The nanobody covered a largely helical surface of a DUF3783 domain-containing protein from Clostridium, spanning a central helix, the helical C-terminal region, and a strand and loop lying between them in the sequence. All structures and binding outcomes described here were predicted from modeled complexes, and none was measured.

Target sequence: MVDKKVLLAYGLANKDLNILKTFNKEYIIVKDNMIGTKIENLINEVEILPSEKSIPKEKIILINGYSNKEVDVLIKIIRGAMGKRVIIAVITENSNSWTFDYLATEHLIKERDWYKKNNK

Starting nanobody sequence: DVQLVESGGGSVQAGGSLRLSCAASGKTFIIKIMGWFRQAPGKEREGVAAGSRRDGSTYYADSVKGRFTVSLDNAENTVYLQMNSLKPEDTALYYCAAKYHSVSVNLAAGLYDYWGQGTQVTVSS

Co-folded model of the target and the binder:
Amino acid sequence: MVDKKVLLAYGLANKDLNILKTFNKEYIIVKDNMIGTKIENLINEVEILPSEKSIPKEKIILINGYSNKEVDVLIKIIRGAMGKRVIIAVITENSNSWTFDYLATEHLIKERDWYKKNNK
Amino acid sequence: DVQLVESGGGSVQAGGSLRLSCAASGKTFIIKIMGWFRQAPGKEREGVAAGSRRDGSTYYADSVKGRFTVSLDNAENTVYLQMNSLKPEDTALYYCAAKYHSVSVNLAAGLYDYWGQGTQVTVSS
């Protein structure tokens, strides 16, 4: 389950979605109505719960099941093709039980915004 | 801004021990994960060990598991690498690295936001 090689993608415009398709890697598009679903359930495509929640509009790609070397390659490909504004993270056992909206808001977006505010 | 400064490198005979330190300064409260990478001449940089300031979890490369221990002193904004049973193949420039995202304790170099200048470790046979 945790070892399934898959990318979870959120917030990509059509240009970036077309680029994602060229990677020839398994991916799942996380739509706005899916963000209340646990990461592990998104990965396994089970118990996808409708949600009316919203999060800030950000490009997010979560990487699951790849080795550290494979992740480094994927990071270079994603940043080269989609730019450096895309938030990239790796799913771990600690994070796969969180919902997508929690991981995105409380860890990815909040931490990125804090970094930008304090690194100027 | 965040700055990382490594220390503790040096030369040691095989079987020996060294302890590396990395002190973070500046806006250190934004750092969530600190870790160690190394690069030997002619080789790609590889991850060694990392630890989370959030929950204390750690991750080790298979090649150092059982011999190296990463630890964090959050009060001093310092990460340590205790290296025991050193081998000649551990010879490398060791880099301290840190990142502001808390979600993954991993050894993917591309996810680390801050880097030190490195400290040399030389293990002679």

Residues were numbered sequentially along each chain, without an antibody numbering scheme. In the starting model, the binder's CDR3 reached both helical regions and the strand, CDR1 lay against target W114, Y115 and N118, and CDR2 met target N94. Each variant carried one new binder mutation and was compared with the best design so far, from which it was made.

D113Q replaced a CDR3 aspartate that had no consistent contact with the target. Predicted binding was stronger, and the mutation was kept. The glutamine rested against target Y115, suggesting that a longer, neutral side chain suited this aromatic surface.

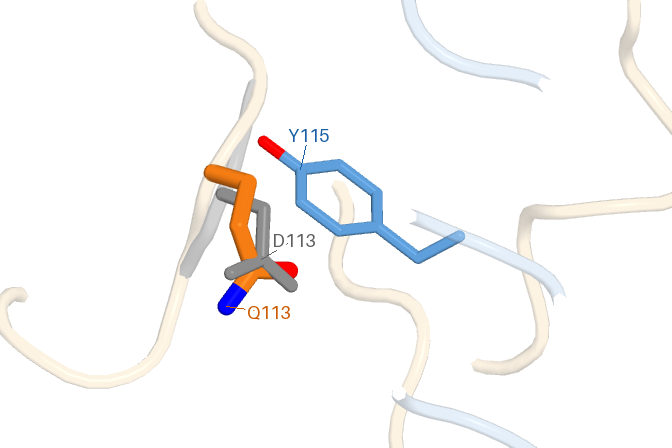
D113Q beside target Y115, with the old side chain in gray, the new one in orange and target residues in blue. Throughout, dashed lines are the polar contacts of just the one model drawn; only those that persist from model to model count as bonds in the text.

H101S altered a CDR3 histidine that contacted target L108 and hydrogen-bonded to target E111. Predicted affinity rose, and this variant became the best design so far. The serine only grazed E111, so the contacts did not explain the gain.

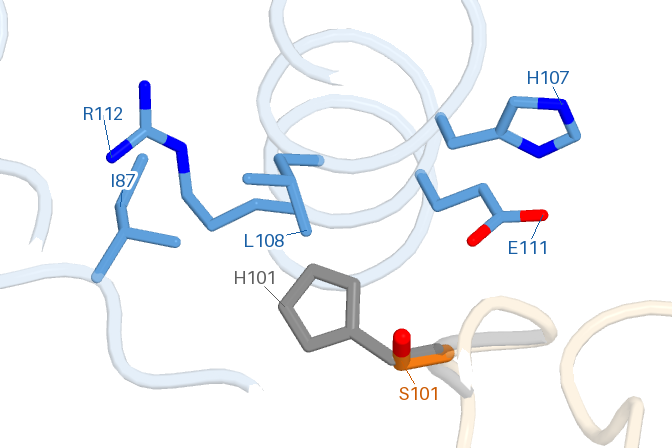
H101S with target H107, L108, E111 and R112.

A108K put lysine in place of a CDR3 alanine seated against target V71. The variant greatly underperformed in silico and was discarded. It could not be placed reliably on the target, possibly because a long, charged side chain did not fit where a methyl group had met the helix.

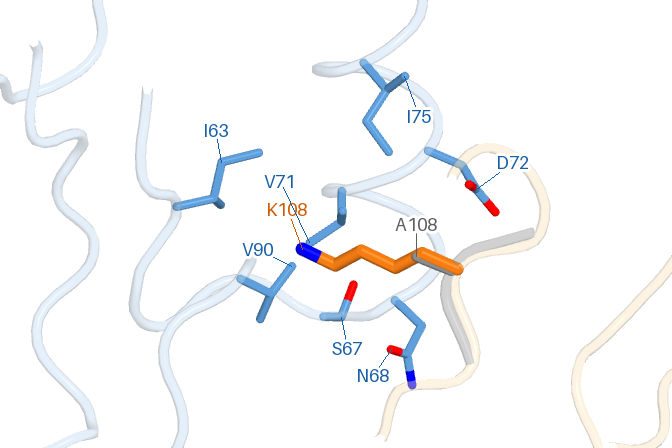
A108K laid onto the earlier design's pose, with target N68, V71, D72 and I75.

S104L changed the CDR3 serine lying against V90 on the target strand. Predicted binding was much weaker, and serine was retained. No dependable binding arrangement emerged, and leucine may have been too bulky for this site despite its nonpolar neighbor.

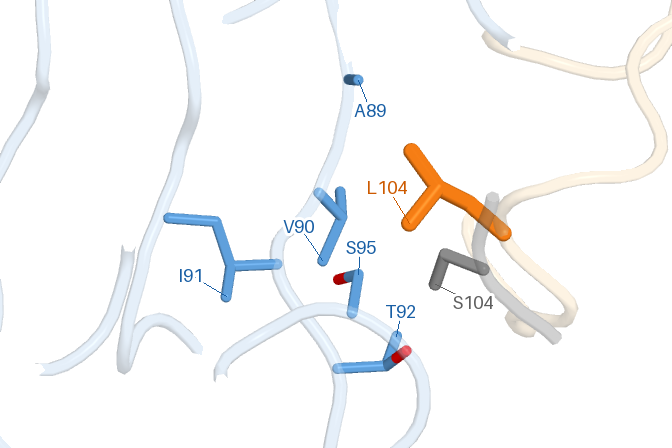
S104L with target A89, V90, I91 and T92.

A109K replaced a CDR3 alanine whose backbone hydrogen-bonded to target D72. Predicted affinity was essentially unchanged, and the mutation was not adopted. Lysine preserved that bond and added a salt bridge to D72, while binder S57 and S104 gained hydrogen bonds to target N94 and the target V90 backbone, respectively. The cost of desolvating and ordering these polar groups may have offset their benefit.

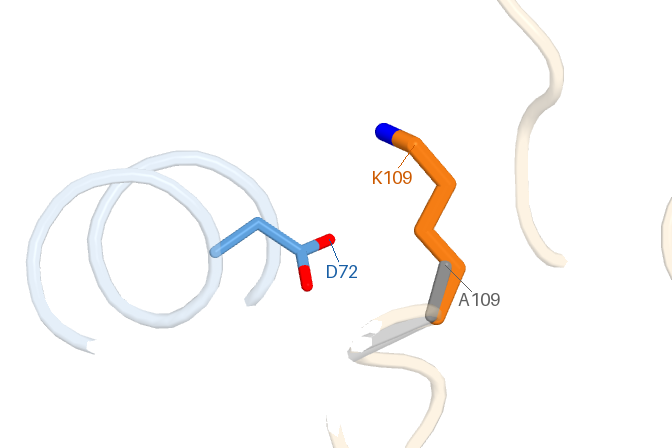
A109K beside target D72.

L111E introduced a carboxylate where a CDR3 leucine nestled against target I75 and I88. Predicted affinity fell sharply, so leucine stayed. The glutamate formed a hydrogen bond to the backbone of target V90 but lost both hydrophobic contacts. That bond probably could not repay the cost of placing a charge in a nonpolar patch.

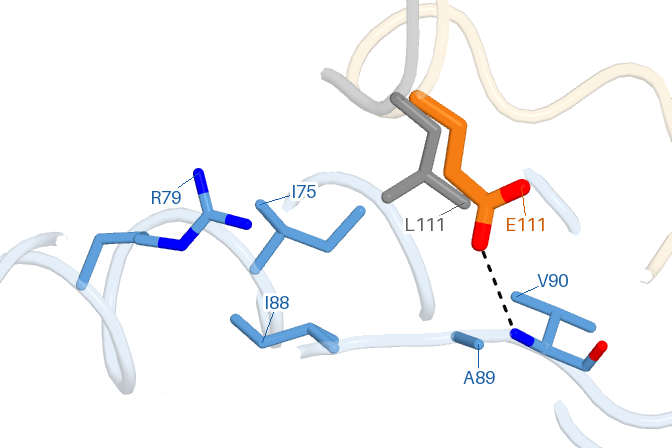
L111E with target I75, R79, I88 and V90.

Y114S removed a CDR3 aromatic side chain that leaned on target Y115 and hydrogen-bonded to target N119. The mutation was predicted to impair binding severely and was dropped. The modeled complex was too uncertain to assign contacts, but serine presumably lacked the reach to replace either interaction.

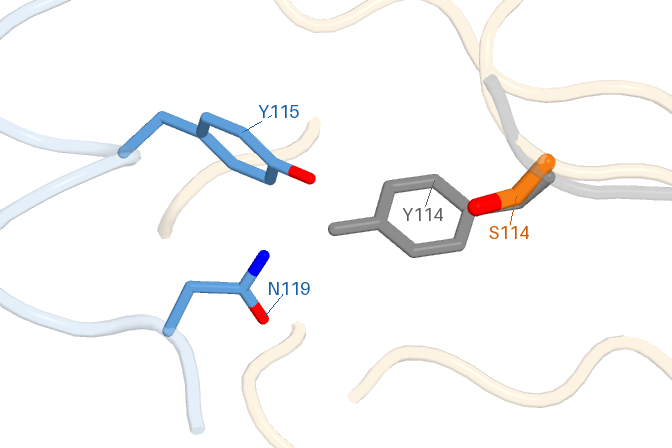
Y114S with target Y115 and N119.

V103Y enlarged a CDR3 valine that sat among target L103, H107 and L108. The variant underperformed in silico and was set aside. Tyrosine kept these partners, reached target A89 and W98, and hydrogen-bonded to the target V90 backbone. Binder S101 and N106 also gained contacts, but binder K27, S102 and L107 lost interactions with target N118, H107 and N68, respectively. Accommodating the ring may have shifted the binder at the expense of the wider interface.

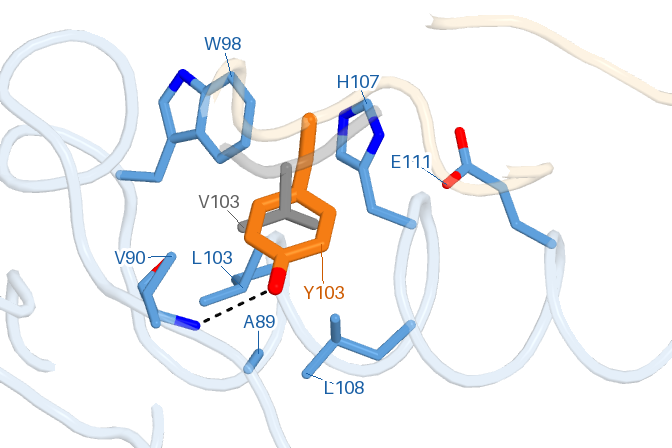
V103Y with target A89, V90, W98, L103, H107 and L108.

S102L replaced a CDR3 serine whose hydroxyl hydrogen-bonded to target H107 and E111, and whose backbone also bonded to E111. Predicted binding was far weaker, and the mutation was rejected. Of these bonds only the backbone one survived, and binder K27, L107 and L111 lost interactions elsewhere. Loss of the hydroxyl, together with the added bulk, was the likely cause.

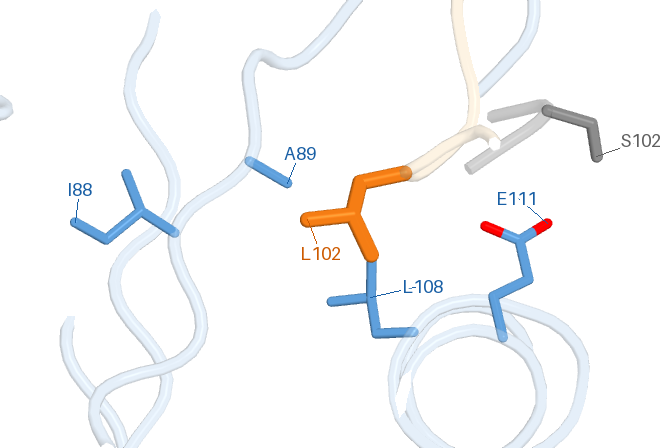
S102L with target I88, A89, L108 and E111, the old binder laid onto the new pose.

Y114L substituted an aliphatic side chain for the CDR3 tyrosine that engaged target Y115 and N119. Predicted affinity fell, and tyrosine was retained. Leucine made only marginal contact with Y115 and no bond to N119. The penalty was smaller than with serine, suggesting that nonpolar bulk helped but could not replace the ring and its hydroxyl.

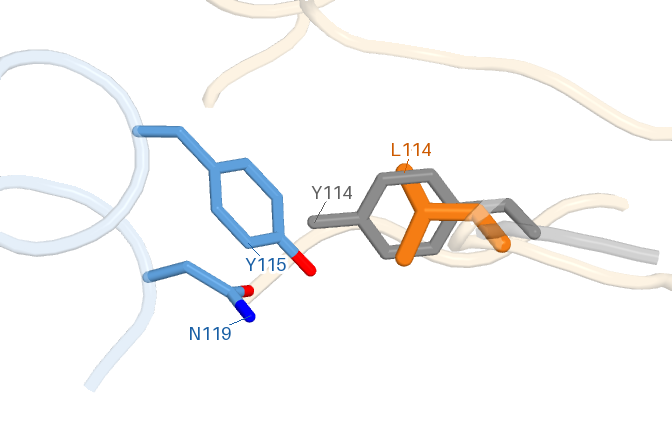
Y114L with target Y115 and N119.

D55G removed the side chain of a CDR2 aspartate that, in the best design so far, only brushed target N94. The variant outperformed that design in silico and was carried forward. Glycine made no persistent contact, leaving the gain unexplained by the interface, although removing a charge or freeing the loop backbone may have contributed.

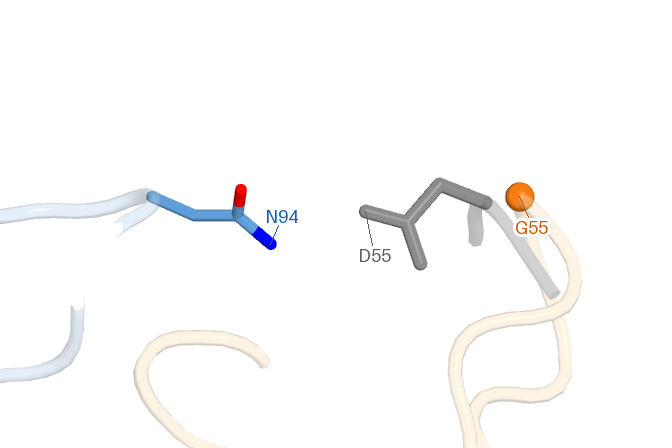
D55G near target N94.

S102D placed an acid at the CDR3 serine that hydrogen-bonded to target H107 and E111. Predicted affinity fell steeply, and serine again stayed. The backbone bond persisted and binder S101 gained a bond to target E111, but both side-chain bonds were lost and the aspartate lay near the negative charge of E111. As with leucine, the missing hydroxyl probably mattered, here compounded by repulsion.

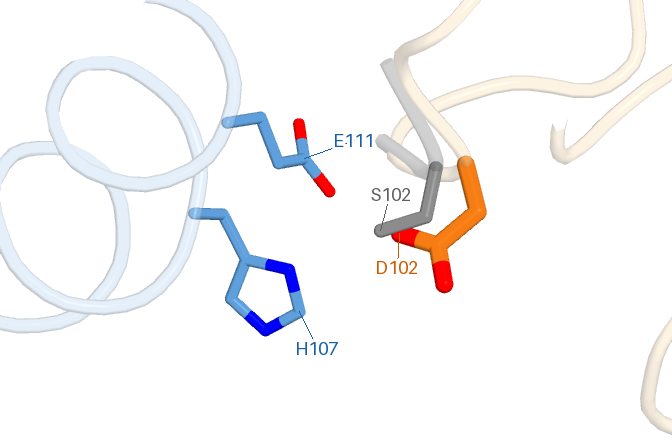
S102D with target H107 and E111.

G110L added a side chain to the CDR3 glycine whose backbone hydrogen-bonded to target D72 and R79. This was predicted to impair binding greatly and was not kept. The binder's position on the target became uncertain. Close approach to the helix may have required the small size or backbone flexibility of glycine.

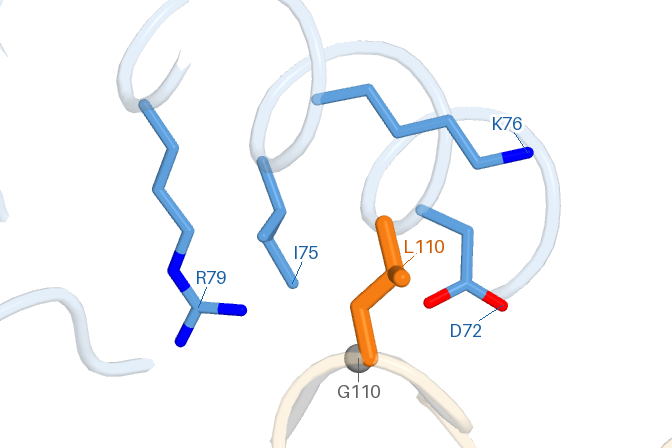
G110L laid onto the earlier design's pose, with target D72, I75, K76 and R79.

Y59F removed the hydroxyl from a CDR2 tyrosine in light contact with target N68. The variant performed comparably in silico and was not taken further. Phenylalanine touched N68 just as lightly, implying that the hydroxyl contributed little.

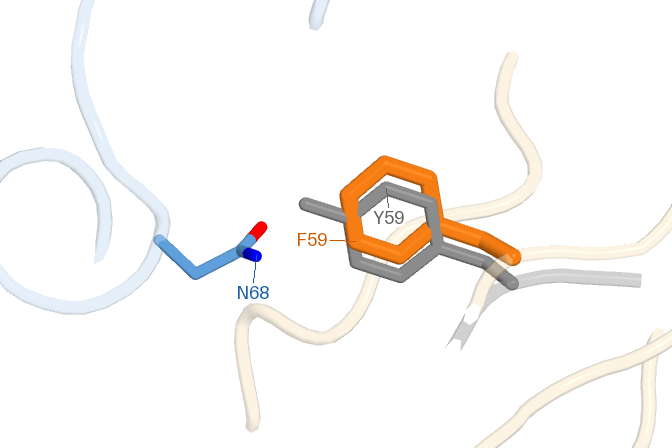
Y59F near target N68.

Y100W expanded the CDR3 aromatic residue lying across target E111, R112 and Y115. Predicted binding was much weaker, so tyrosine remained. Tryptophan contacted the same residues, and binder I30 gained contact with target W114, so the contacts did not account for the loss. The larger ring may have fitted less well within the loop.

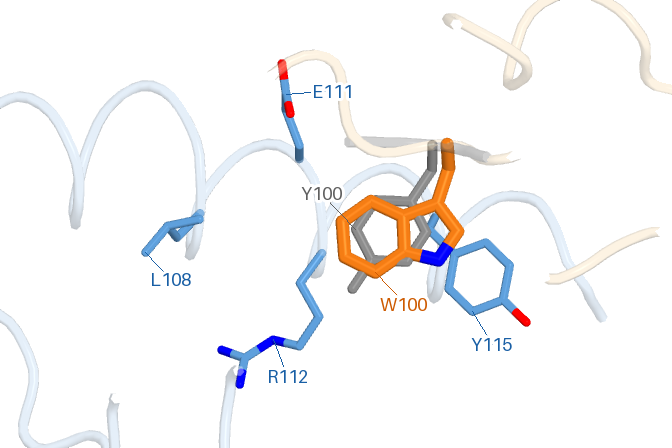
Y100W with target L108, E111, R112 and Y115.

Y59S shortened the CDR2 tyrosine that skimmed target N68. Predicted affinity held about level, and the best design so far was unchanged. Serine had no stable target contact, which, together with Y59F, suggested that this position was peripheral.

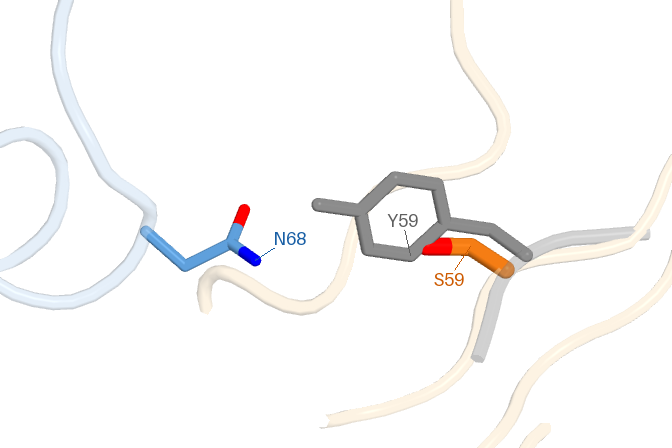
Y59S near target N68.

L107H changed a CDR3 leucine that lay against target N68 and bonded to it through the binder backbone. The variant underperformed by a wide margin in silico and was discarded. Histidine still contacted and hydrogen-bonded to N68, and binder S57 gained a bond to target N94, but the backbone bond disappeared. Leucine may have positioned the loop in a way the polar ring could not.

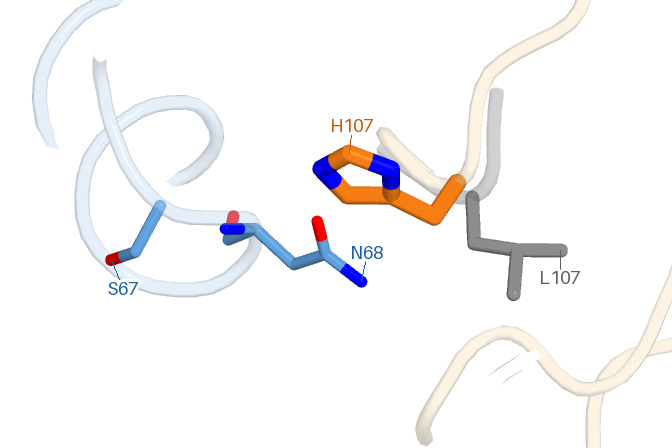
L107H with target S67 and N68.

K32F replaced a CDR1 lysine in glancing contact with target E111. The mutation was predicted to impair binding and was left out. Phenylalanine pressed against E111, while binder I30 traded contact with target Y115 for target W114. A positive charge was plausibly a better neighbor for the glutamate than a nonpolar ring.

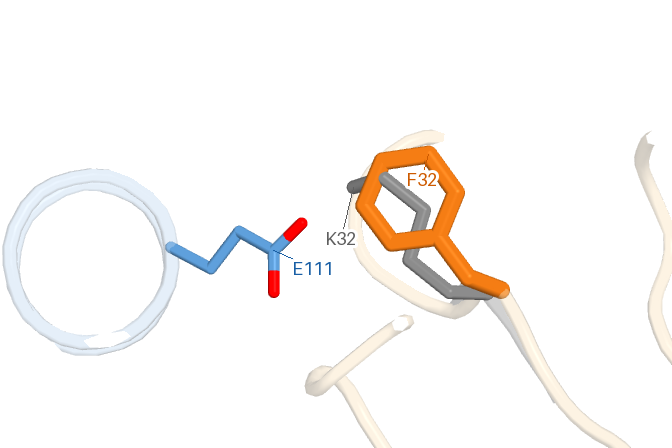
K32F beside target E111.

The best design overall was D55G/H101S/D113Q. Its predicted binding was far stronger than that of the starting nanobody, and its interface was modeled with confidence.

Final nanobody sequence: DVQLVESGGGSVQAGGSLRLSCAASGKTFIIKIMGWFRQAPGKEREGVAAGSRRGGSTYYADSVKGRFTVSLDNAENTVYLQMNSLKPEDTALYYCAAKYSSVSVNLAAGLYQYWGQGTQVTVSS

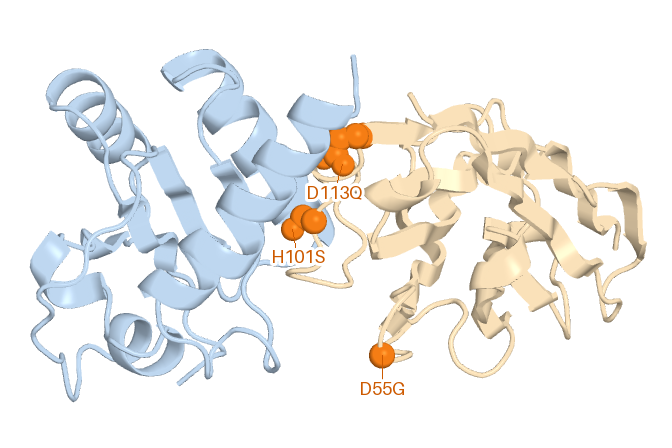
The final complex, with the target in pale blue, the binder in pale orange and side chains differing from the start as orange spheres.

The predictions favored an interface carried mainly by a closely fitted CDR3. Along the central helix and strand, they favored small binder residues at S104, A108 and G110, leucine at binder 107 against target N68, and leucine at binder 111 against target I75 and I88. Hydrogen bonds from the binder backbone tied this segment to target N68, D72 and R79.

On the C-terminal side, they favored a serine hydroxyl at binder 102 for target H107 and E111, a compact hydrophobic valine at binder 103, and tyrosines at binder 100 and 114 around target Y115, joined by neutral binder Q113. CDR1 residues K27, F29 and I30 extended coverage over target W114, Y115 and N118, but were not varied. Serine at binder 101 and glycine at binder 55 were preferred despite little or no contact, while binder 59 and 109 tolerated the substitutions tried.

The predictions disfavored extra bulk at the closely fitted positions, smaller replacements for binder Y114, polar or charged replacements for the interface leucines, and adding an acid or removing a lysine near target E111. Additional contacts alone were a poor guide to predicted affinity, particularly when existing hydrogen bonds were lost in exchange.